A tyrosine on a helix, with leucines and an arginine nearby, marks the binding site on the Type I-E CRISPR-associated protein Cse2/CasB from Bacillota. Here it faces a 92-residue minibinder. All structures and binding effects below are model predictions, not experimental findings.

Target: MARLARLLESDSFPTGERARLKRLRPTAPPPLSFYRFALKYLPEDWDRHLERQRDWITIVAGMAIMSPFIHDPKSPLGTVLGQERYSEARLERLLAAEGDVLRTLALRVCRFLAAKGRAFNWPDMASLLLSRGDPRRQAQERIARDYYRQIELAEIQDKAQ

Starting binder: STKAEKKKRAREILAALWSGELDAAEARRQLRKLGLKPLSFEYVVVLALIQYIEAGFNPSDEAAADAFKRDYARFAAEMEEDEDEDEDEDED

Structure prediction before any mutation:
């Protein structure tokens, strides 16, 4: 995650290529230029299954959307969403989603945070997309816990005024 | 040269995939045997078409075929700019 984020944040990364990555859609076949990018920069098993391929398309597109503020290992995804007042209803839909719905909602989160200029710990999003079973459930629980902690803090502060 | 022969064979695989004369599984086996550089134009194009076909791409669908042809032309132009630096490695 960190190496891929550094690549896409770099001033030396071609602006035209970044713009094309921003427009990737996980539900459509990727362009030929993406296959070259993936062979160069993604893990060997990025396309082992169609679902994994779609997950990696989502990760790359999401990072490109967020450039130049992509990855911050000290800012958990749930914490950033809580601080930026991402709606509780939208969070619940995100954490309950699977497949292409999850991929679509993940990209919407990336657009929301990009508009705020907020980076986050990308392993949190990658675990949500790439993991299955208990590891995914653990990622969902962590994101929710961090989010609601921030919502509680904000309510306490509002009441103290 | 061997490089030119590998590229010609890759284009033959591509044409056979496109016409339906060669299935994706056999094309993947033949591509692997060629020993092309994985980031070369021909390798990327053949591999991508294999995966498109496995995902349901149909060359007989005119809209899908036209979209692929436009992408192919764009990718070819991009690779010509990049390959200017790489061509010297294999001409010895």
């Amino acid at each position: 995650m960190a190496r891929l984020a550094r690549l896409l944040e770099s001033d030396s990364f071609p602006t035209g290529e970044r713009a094309r990555l921003k427009r990737l859609r996980p539900t459509a076949p990727p362009p030929l230029s993406f296959y070259r990018f993936a062979l160069k920069y993604l893990p060997e098993d990025w396309d082992r299954h169609l679902e994994r391929q779609r997950d990696w398309i989502t990760i790359v597109a999401g990072m490109a959307i967020m450039s130049p503020f992509i990855h911050d290992p000290k800012s958990p995804l749930g914490t950033v969403l809580g601080q930026e007042r991402y709606s509780e209803a939208r969070l619940e839909r995100l954490l309950a989603a699977e497949g292409d719905v999850l991929r679509t909602l993940a990209l919407r989160v990336c657009r929301f945070l990009a508009a705020k200029g907020r980076a986050f710990n990308w392993p949190d999003m990658a675990s949500l997309l790439l993991s299955r079973g208990d590891p995914r459930r653990q990622a969902q629980e962590r994101i929710a816990r961090d989010y609601y902690r921030q919502i509680e803090l904000a309510e306490i502060q509002d009441k103290a005024q | 040269s061997t490089k030119a022969e590998k590229k010609k064979r890759a284009r033959e695989i591509l044409a056979a995939l496109w016409s339906g004369e060669l299935d994706a599984a056999e094309a993947r086996r033949q591509l692997r045997k060629l020993g092309l550089k994985p980031l070369s134009f021909e390798y990327v194009v053949v591999l991508a078409l294999i995966q498109y076909i496995e995902a349901g791409f149909n060359p007989s669908d005119e809209a899908a075929a036209d979209a692929f042809k436009r992408d192919y032309a764009r990718f070819a132009a991009e690779m010509e700019e990049d390959e200017d630096e790489d061509e010297d490695e294999d001409e010895d």

Mutations are always in the binder. Each mutant is made from the incumbent, the best design so far, and its mutations are kept only if it outranks that design.

## Mutant 1: Y52F, D82N

Q: Binder Y52, on helix 3, touches target P29, L32 and Y35 and hydrogen-bonds to the P30 backbone. On helix 4, D82 pairs with target R36. Where do Y52F and D82N leave predicted binding?

A: Behind the incumbent. F52 keeps only P29 and Y35, and N82 has no steady partner. Either change could be responsible.

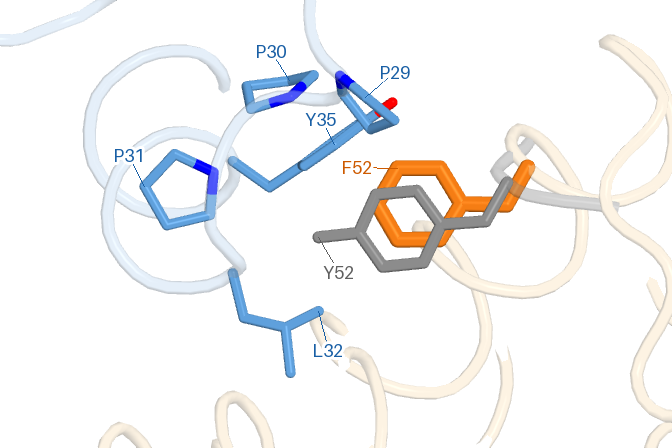
Y52F beside target P29, P30, P31, L32 and Y35, with the old side chain gray, the new one orange and target residues blue. Throughout, dashed lines are the polar contacts of just the one model drawn; a bond that most other predictions lack is treated as absent in the text.

## Mutant 2: F68L

Q: Binder F68, on helix 4, rests against target L32. True or false: F68L is predicted to favor binding.

A: False; it strongly disfavors it. No reliable complex emerges, suggesting that leucine cannot replace the ring's broad cover over L32.

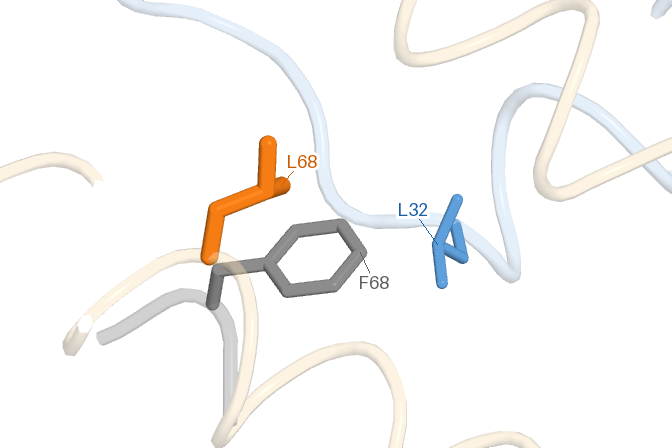
F68L beside target L32.

## Mutant 3: Y72Q

Q: Binder Y72, on helix 4, grazes target L32. Is Y72Q a predicted upgrade or downgrade?

A: Neither; a sideways move. Glutamine also just brushes L32, so the ring seems dispensable.

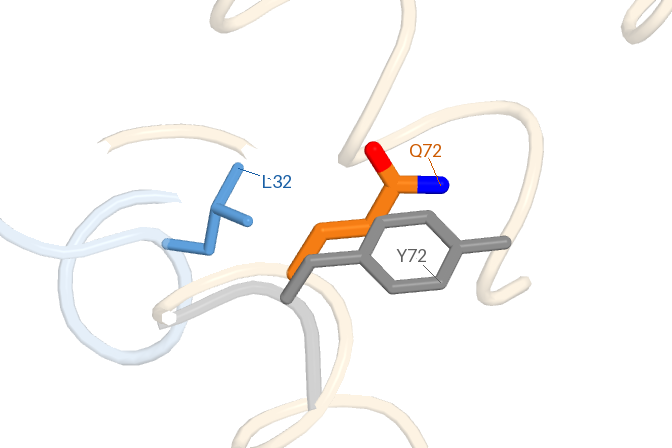
Y72Q beside target L32.

## Mutant 4: Y52K, F68L

Q: Binder Y52 meets target P29, P30, L32 and Y35, while F68 covers L32. Where does Y52K with F68L stand in predicted binding?

A: Far behind, with no dependable pose. F68L does this alone, so we learn little about the lysine.

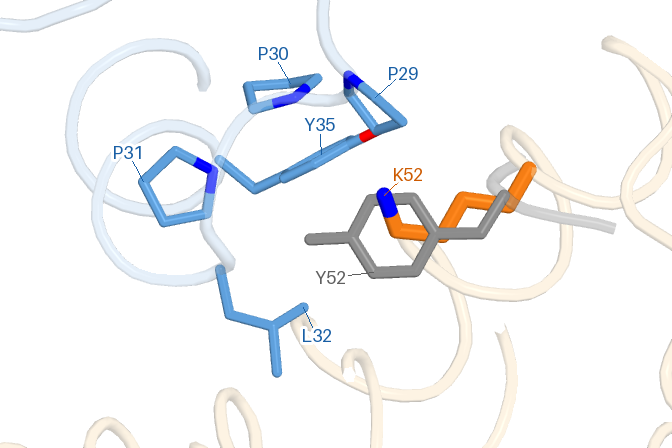
Y52K beside target P29, P30, P31, L32 and Y35.

## Mutant 5: L47Y, Y72Q

Q: Binder L47, on helix 3, touches target L39, and Y72 skims target L32. True or false: L47Y with Y72Q should favor modelled binding.

A: True, and both enter the incumbent. Y47 lies against target Y35, L39 and W46 and hydrogen-bonds to W46 and D47. Binder Q72 and A48 settle onto target L32, and binder R28 pairs with target D47. Since Y72Q alone is neutral, the tyrosine's reach and hydroxyl probably supply the gain.

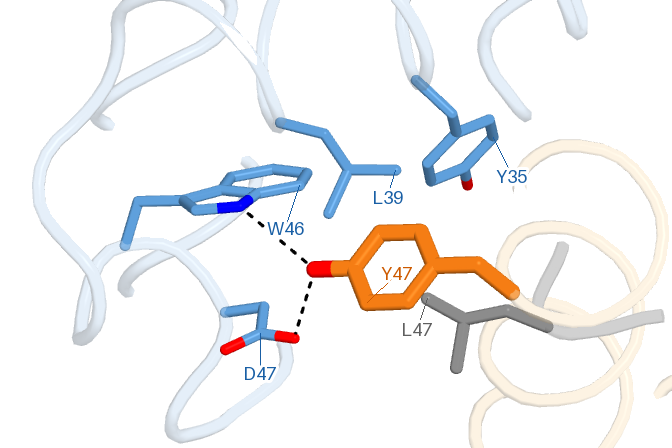
L47Y among target Y35, L39, W46 and D47.

## Mutant 6: Y43W, E78S

Q: Binder Y43, on helix 3, contacts target L39. On helix 4, E78 lies along target R20 in a salt bridge. Is Y43W with E78S a predicted upgrade or downgrade?

A: A downgrade. W43 still meets L39, but S78 loses R20, and binder Y47 loses its hydrogen bond to target W46. Serine may be too short, or tryptophan may disturb its neighbor.

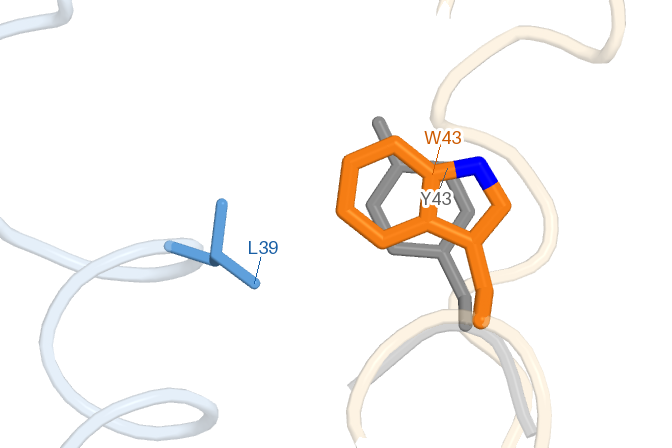
Y43W beside target L39.

## Mutant 7: Y47E, D86I

Q: Binder Y47 engages target Y35, L39, W46 and D47, and loop residue D86 pairs with target R36. Where do Y47E and D86I put predicted binding?

A: Far behind. E47 finds no lasting contact, I86 hardly reaches R36, and binder R28 loses its salt bridge. An acid near target D47 is plausibly repelled, though both mutations remove contacts.

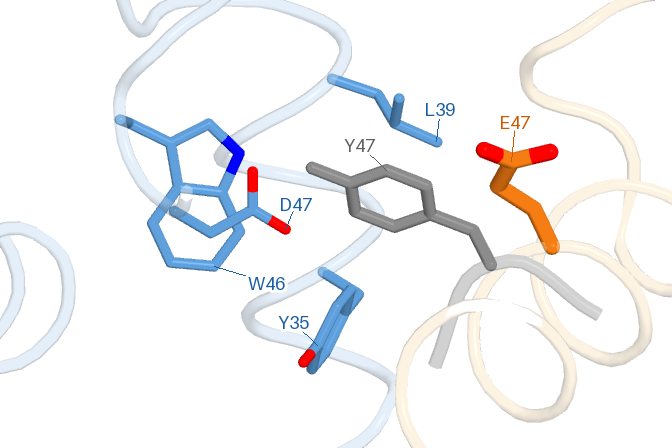
Y47E with target Y35, L39, W46 and D47.

## Mutant 8: V44A, Q72G

Q: Binder V44, on helix 3, sits against target Y35 and R36, and Q72 against target L32. True or false: V44A with Q72G is expected to favor binding.

A: False; it strongly disfavors it, leaving the pose uncertain. Alanine may leave a gap, and glycine may loosen helix 4.

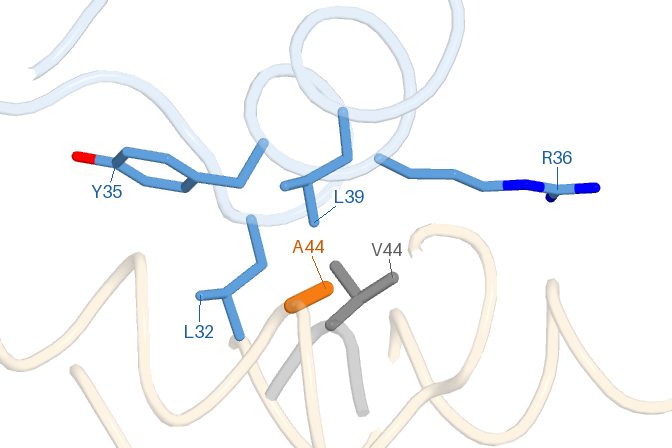
V44A near target L32, Y35, R36 and L39.

## Mutant 9: L39M

Q: The binder's loop residue L39 touches the target's L39 and K40. Is L39M a predicted upgrade or downgrade?

A: Neither. Methionine keeps both contacts, so a flexible hydrophobic chain apparently serves equally well.

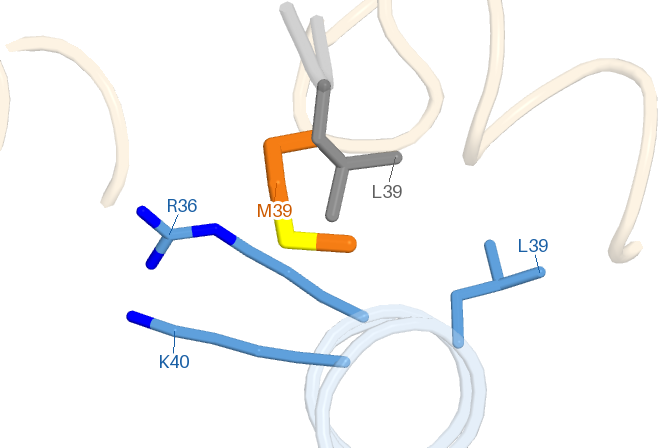
L39M beside target R36, L39 and K40.

## Mutant 10: V45A, Y47L

Q: Binder V45, on helix 3, touches target L32, while Y47 spans target Y35, L39, W46 and D47. Where does V45A with Y47L stand in predicted binding?

A: Far behind. A45 scarcely reaches L32, and L47 retains only target L39. Thinner packing and lost hydrogen bonds may both contribute.

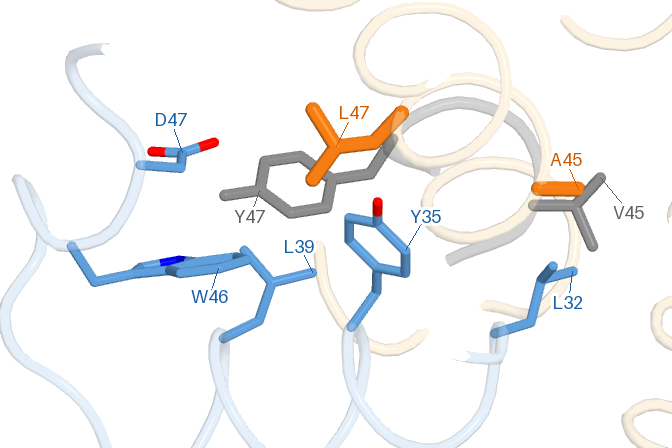
Y47L and V45A with target L32, Y35, L39, W46 and D47.

## Mutant 11: V44T, D71I

Q: Binder V44 meets target Y35 and R36. On helix 4, D71 touches target P31 and L32 and hydrogen-bonds to the L32 backbone. True or false: V44T with D71I favors computed binding.

A: False; it strongly disfavors it, and no trustworthy pose remains. Threonine adds polarity to a packed spot, while isoleucine cannot make aspartate's hydrogen bond. Either could matter.

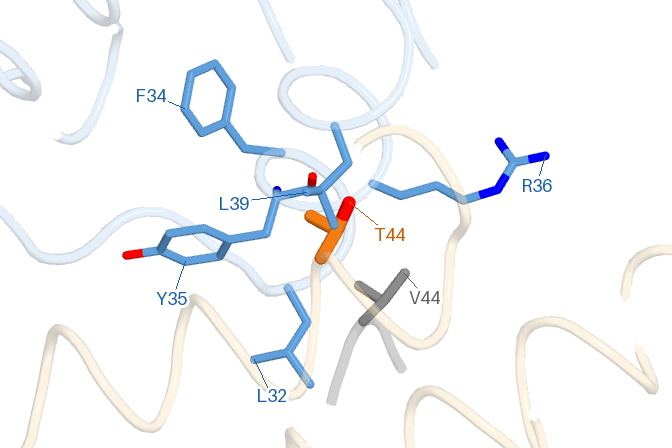
V44T, overlaid on the earlier design's pose, near target L32, F34, Y35, R36 and L39.

## Mutant 12: L39W, Y47I

Q: Binder L39 contacts target L39 and K40, and Y47 hydrogen-bonds to target W46 and D47 while touching Y35 and L39. Is L39W with Y47I a predicted upgrade or downgrade?

A: A downgrade. W39 touches K40 and bonds through its backbone to target R36, but neither new residue packs well on target L39. Binder R28 also loses D47. Removing the tyrosine may hurt, though tryptophan's share is unknown.

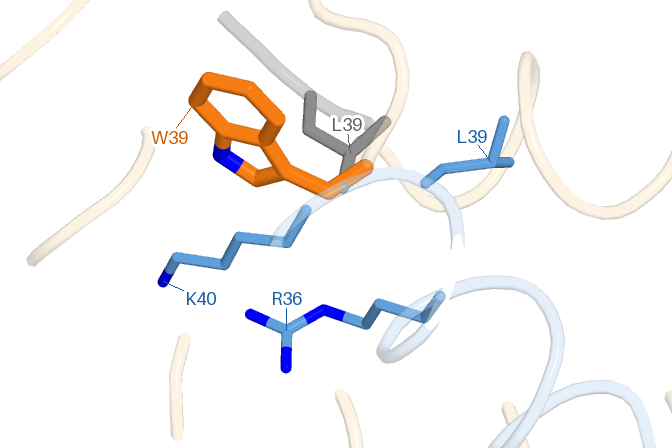
L39W beside target R36, L39 and K40.

## Mutant 13: D82N, E85K

Q: Binder D82 now lies near the like-charged target E17, and loop residue E85 has no steady partner. Where do D82N and E85K leave predicted binding?

A: Level with the incumbent. Neither new residue holds a contact, suggesting that these charges matter little here.

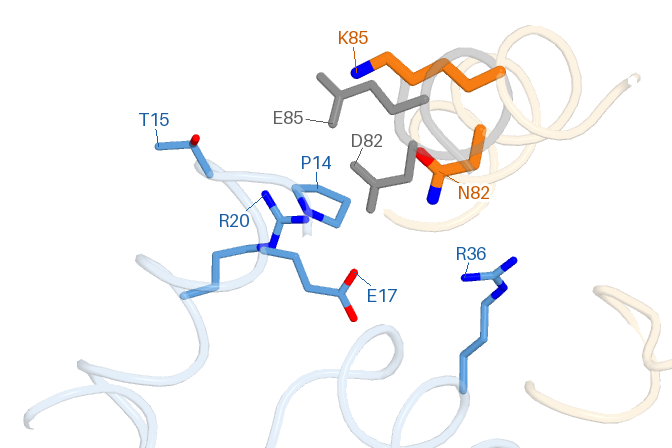
D82N and E85K with target P14, T15, E17, R20 and R36.

## Mutant 14: V45S

Q: Binder V45 rests on target L32. True or false: V45S is predicted to favor binding.

A: False; it strongly disfavors it. Serine loses L32 and the pose shifts, separating binder D71 from target L32 and breaking E78's salt bridge with target R20. Valine's hydrophobic bulk probably helps seat the binder.

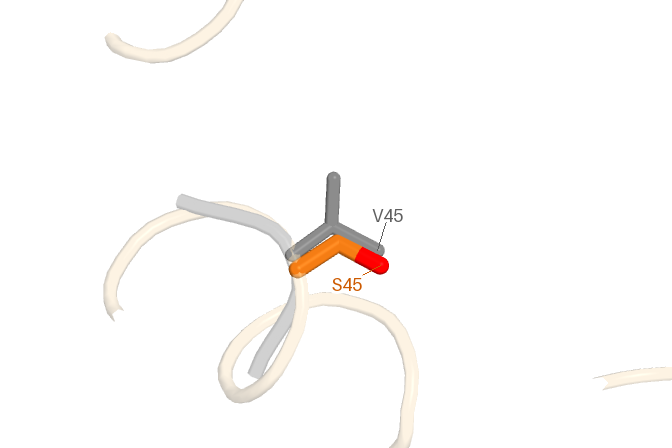
V45S, with the earlier binder overlaid on the mutant's pose and no target residue near enough to draw.

## Mutant 15: Q51V, E78L

Q: Binder Q51, on helix 3, touches target Y35 and hydrogen-bonds to D47 and Q53. Binder E78 pairs with target R20. Is Q51V with E78L a predicted upgrade or downgrade?

A: An upgrade, and both join the incumbent. V51 lies against Y35 and L78 against R20, without those polar bonds. Hydrophobic contact with the ring and arginine's carbon chain may be worth more, but neither mutation is tested alone.

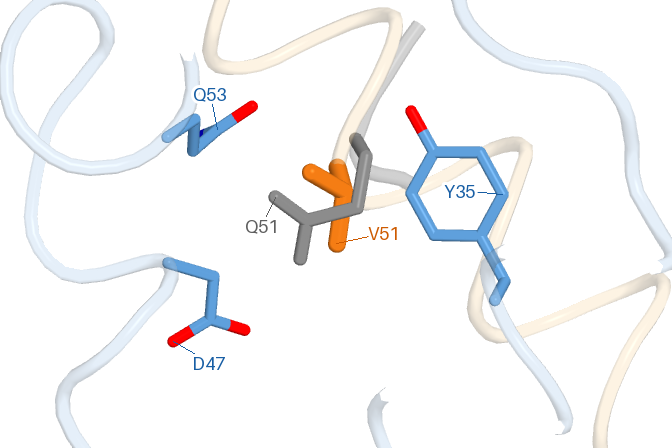
Q51V beside target Y35, D47 and Q53.

## Mutant 16: L39F, D71G

Q: Binder L39 touches target R36, L39 and K40, while D71 holds target P31 and the L32 backbone. Where does L39F with D71G stand in predicted binding?

A: Far behind. F39 keeps most contacts, including a backbone hydrogen bond to R36, whereas G71 only grazes L32. Losing aspartate's bond seems the likelier cause, though it is not isolated.

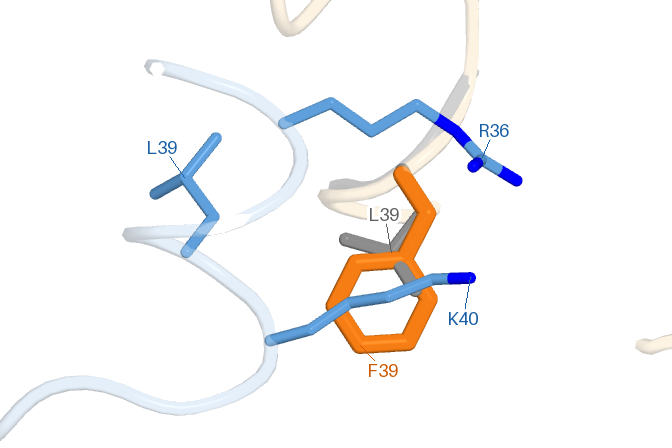
L39F beside target R36, L39 and K40.

## Mutant 17: R28Y, F75Y

Q: Binder R28, on helix 2, pairs with target D47. On helix 4, F75 covers target L32, S33 and R36. True or false: R28Y with F75Y is expected to favor binding.

A: False; it disfavors it. Y75 keeps all three partners, but Y28 has none, and binder V44 slips off target Y35. The missing salt bridge or the added hydroxyl at 75 could be responsible.

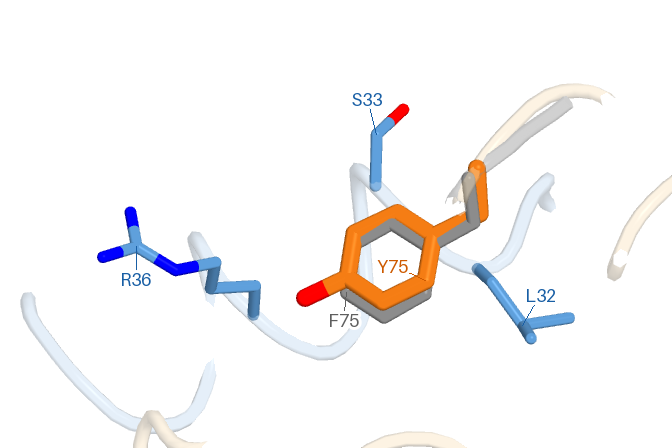
F75Y beside target L32, S33 and R36.

## Mutant 18: Y52L

Q: Binder Y52 touches target P29 and Y35 and hydrogen-bonds to the P30 backbone. Is Y52L a predicted upgrade or downgrade?

A: An upgrade, and it enters the incumbent. L52 touches only P29, so the contacts do not explain the gain. The hydrogen bond appears dispensable here.

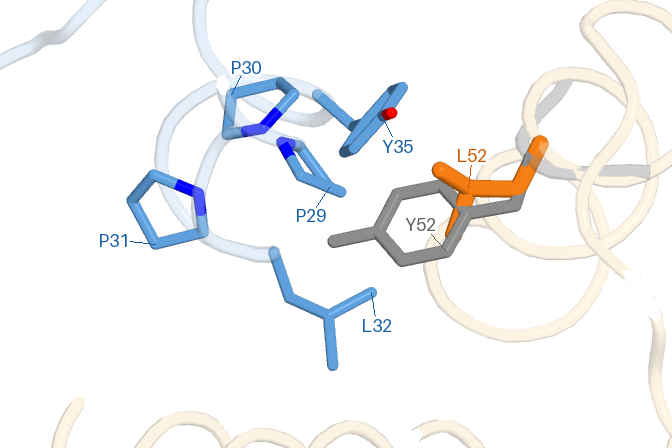
Y52L beside target P29, P30, P31, L32 and Y35.

## What the target wants

The best design carries L47Y, Q51V, Y52L, Y72Q and E78L. It is predicted to bind far better than the start, with a confidently modelled interface.

Final binder: STKAEKKKRAREILAALWSGELDAAEARRQLRKLGLKPLSFEYVVVYALIVLIEAGFNPSDEAAADAFKRDQARFAALMEEDEDEDEDEDED

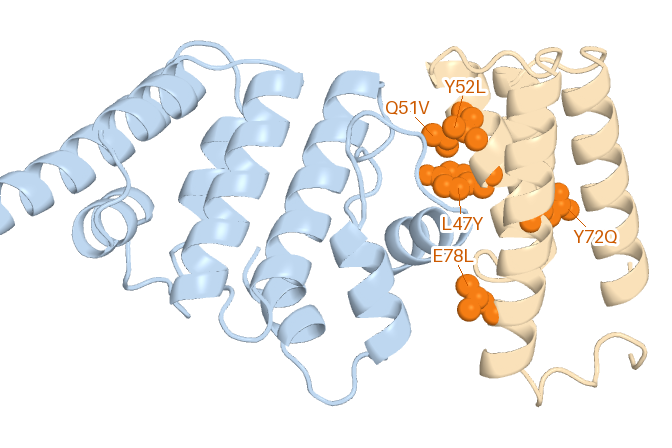
The final complex, with the target pale blue, the binder pale orange and side chains that differ from the start as orange spheres.

The predictions favor hydrophobic cover around target L32 and Y35, supplied by binder V44, V45, A48, F68 and F75. They favor tyrosine at binder 47, whose ring can pack while its hydroxyl hydrogen-bonds near target W46 and D47. Aliphatic side chains suit binder 52 and, tested together, 51 and 78, while leucine or methionine serves at 39. Binder D71, bonded to the target L32 backbone, and R28, paired with target D47, look worth keeping, though each is changed only alongside another mutation.

The clearest changes to avoid are leucine at binder 68 and serine at 45. Paired mutations also caution against shrinking 44 or making it polar, replacing Y47 with an acid or aliphatic residue, and putting glycine at 71 or 72.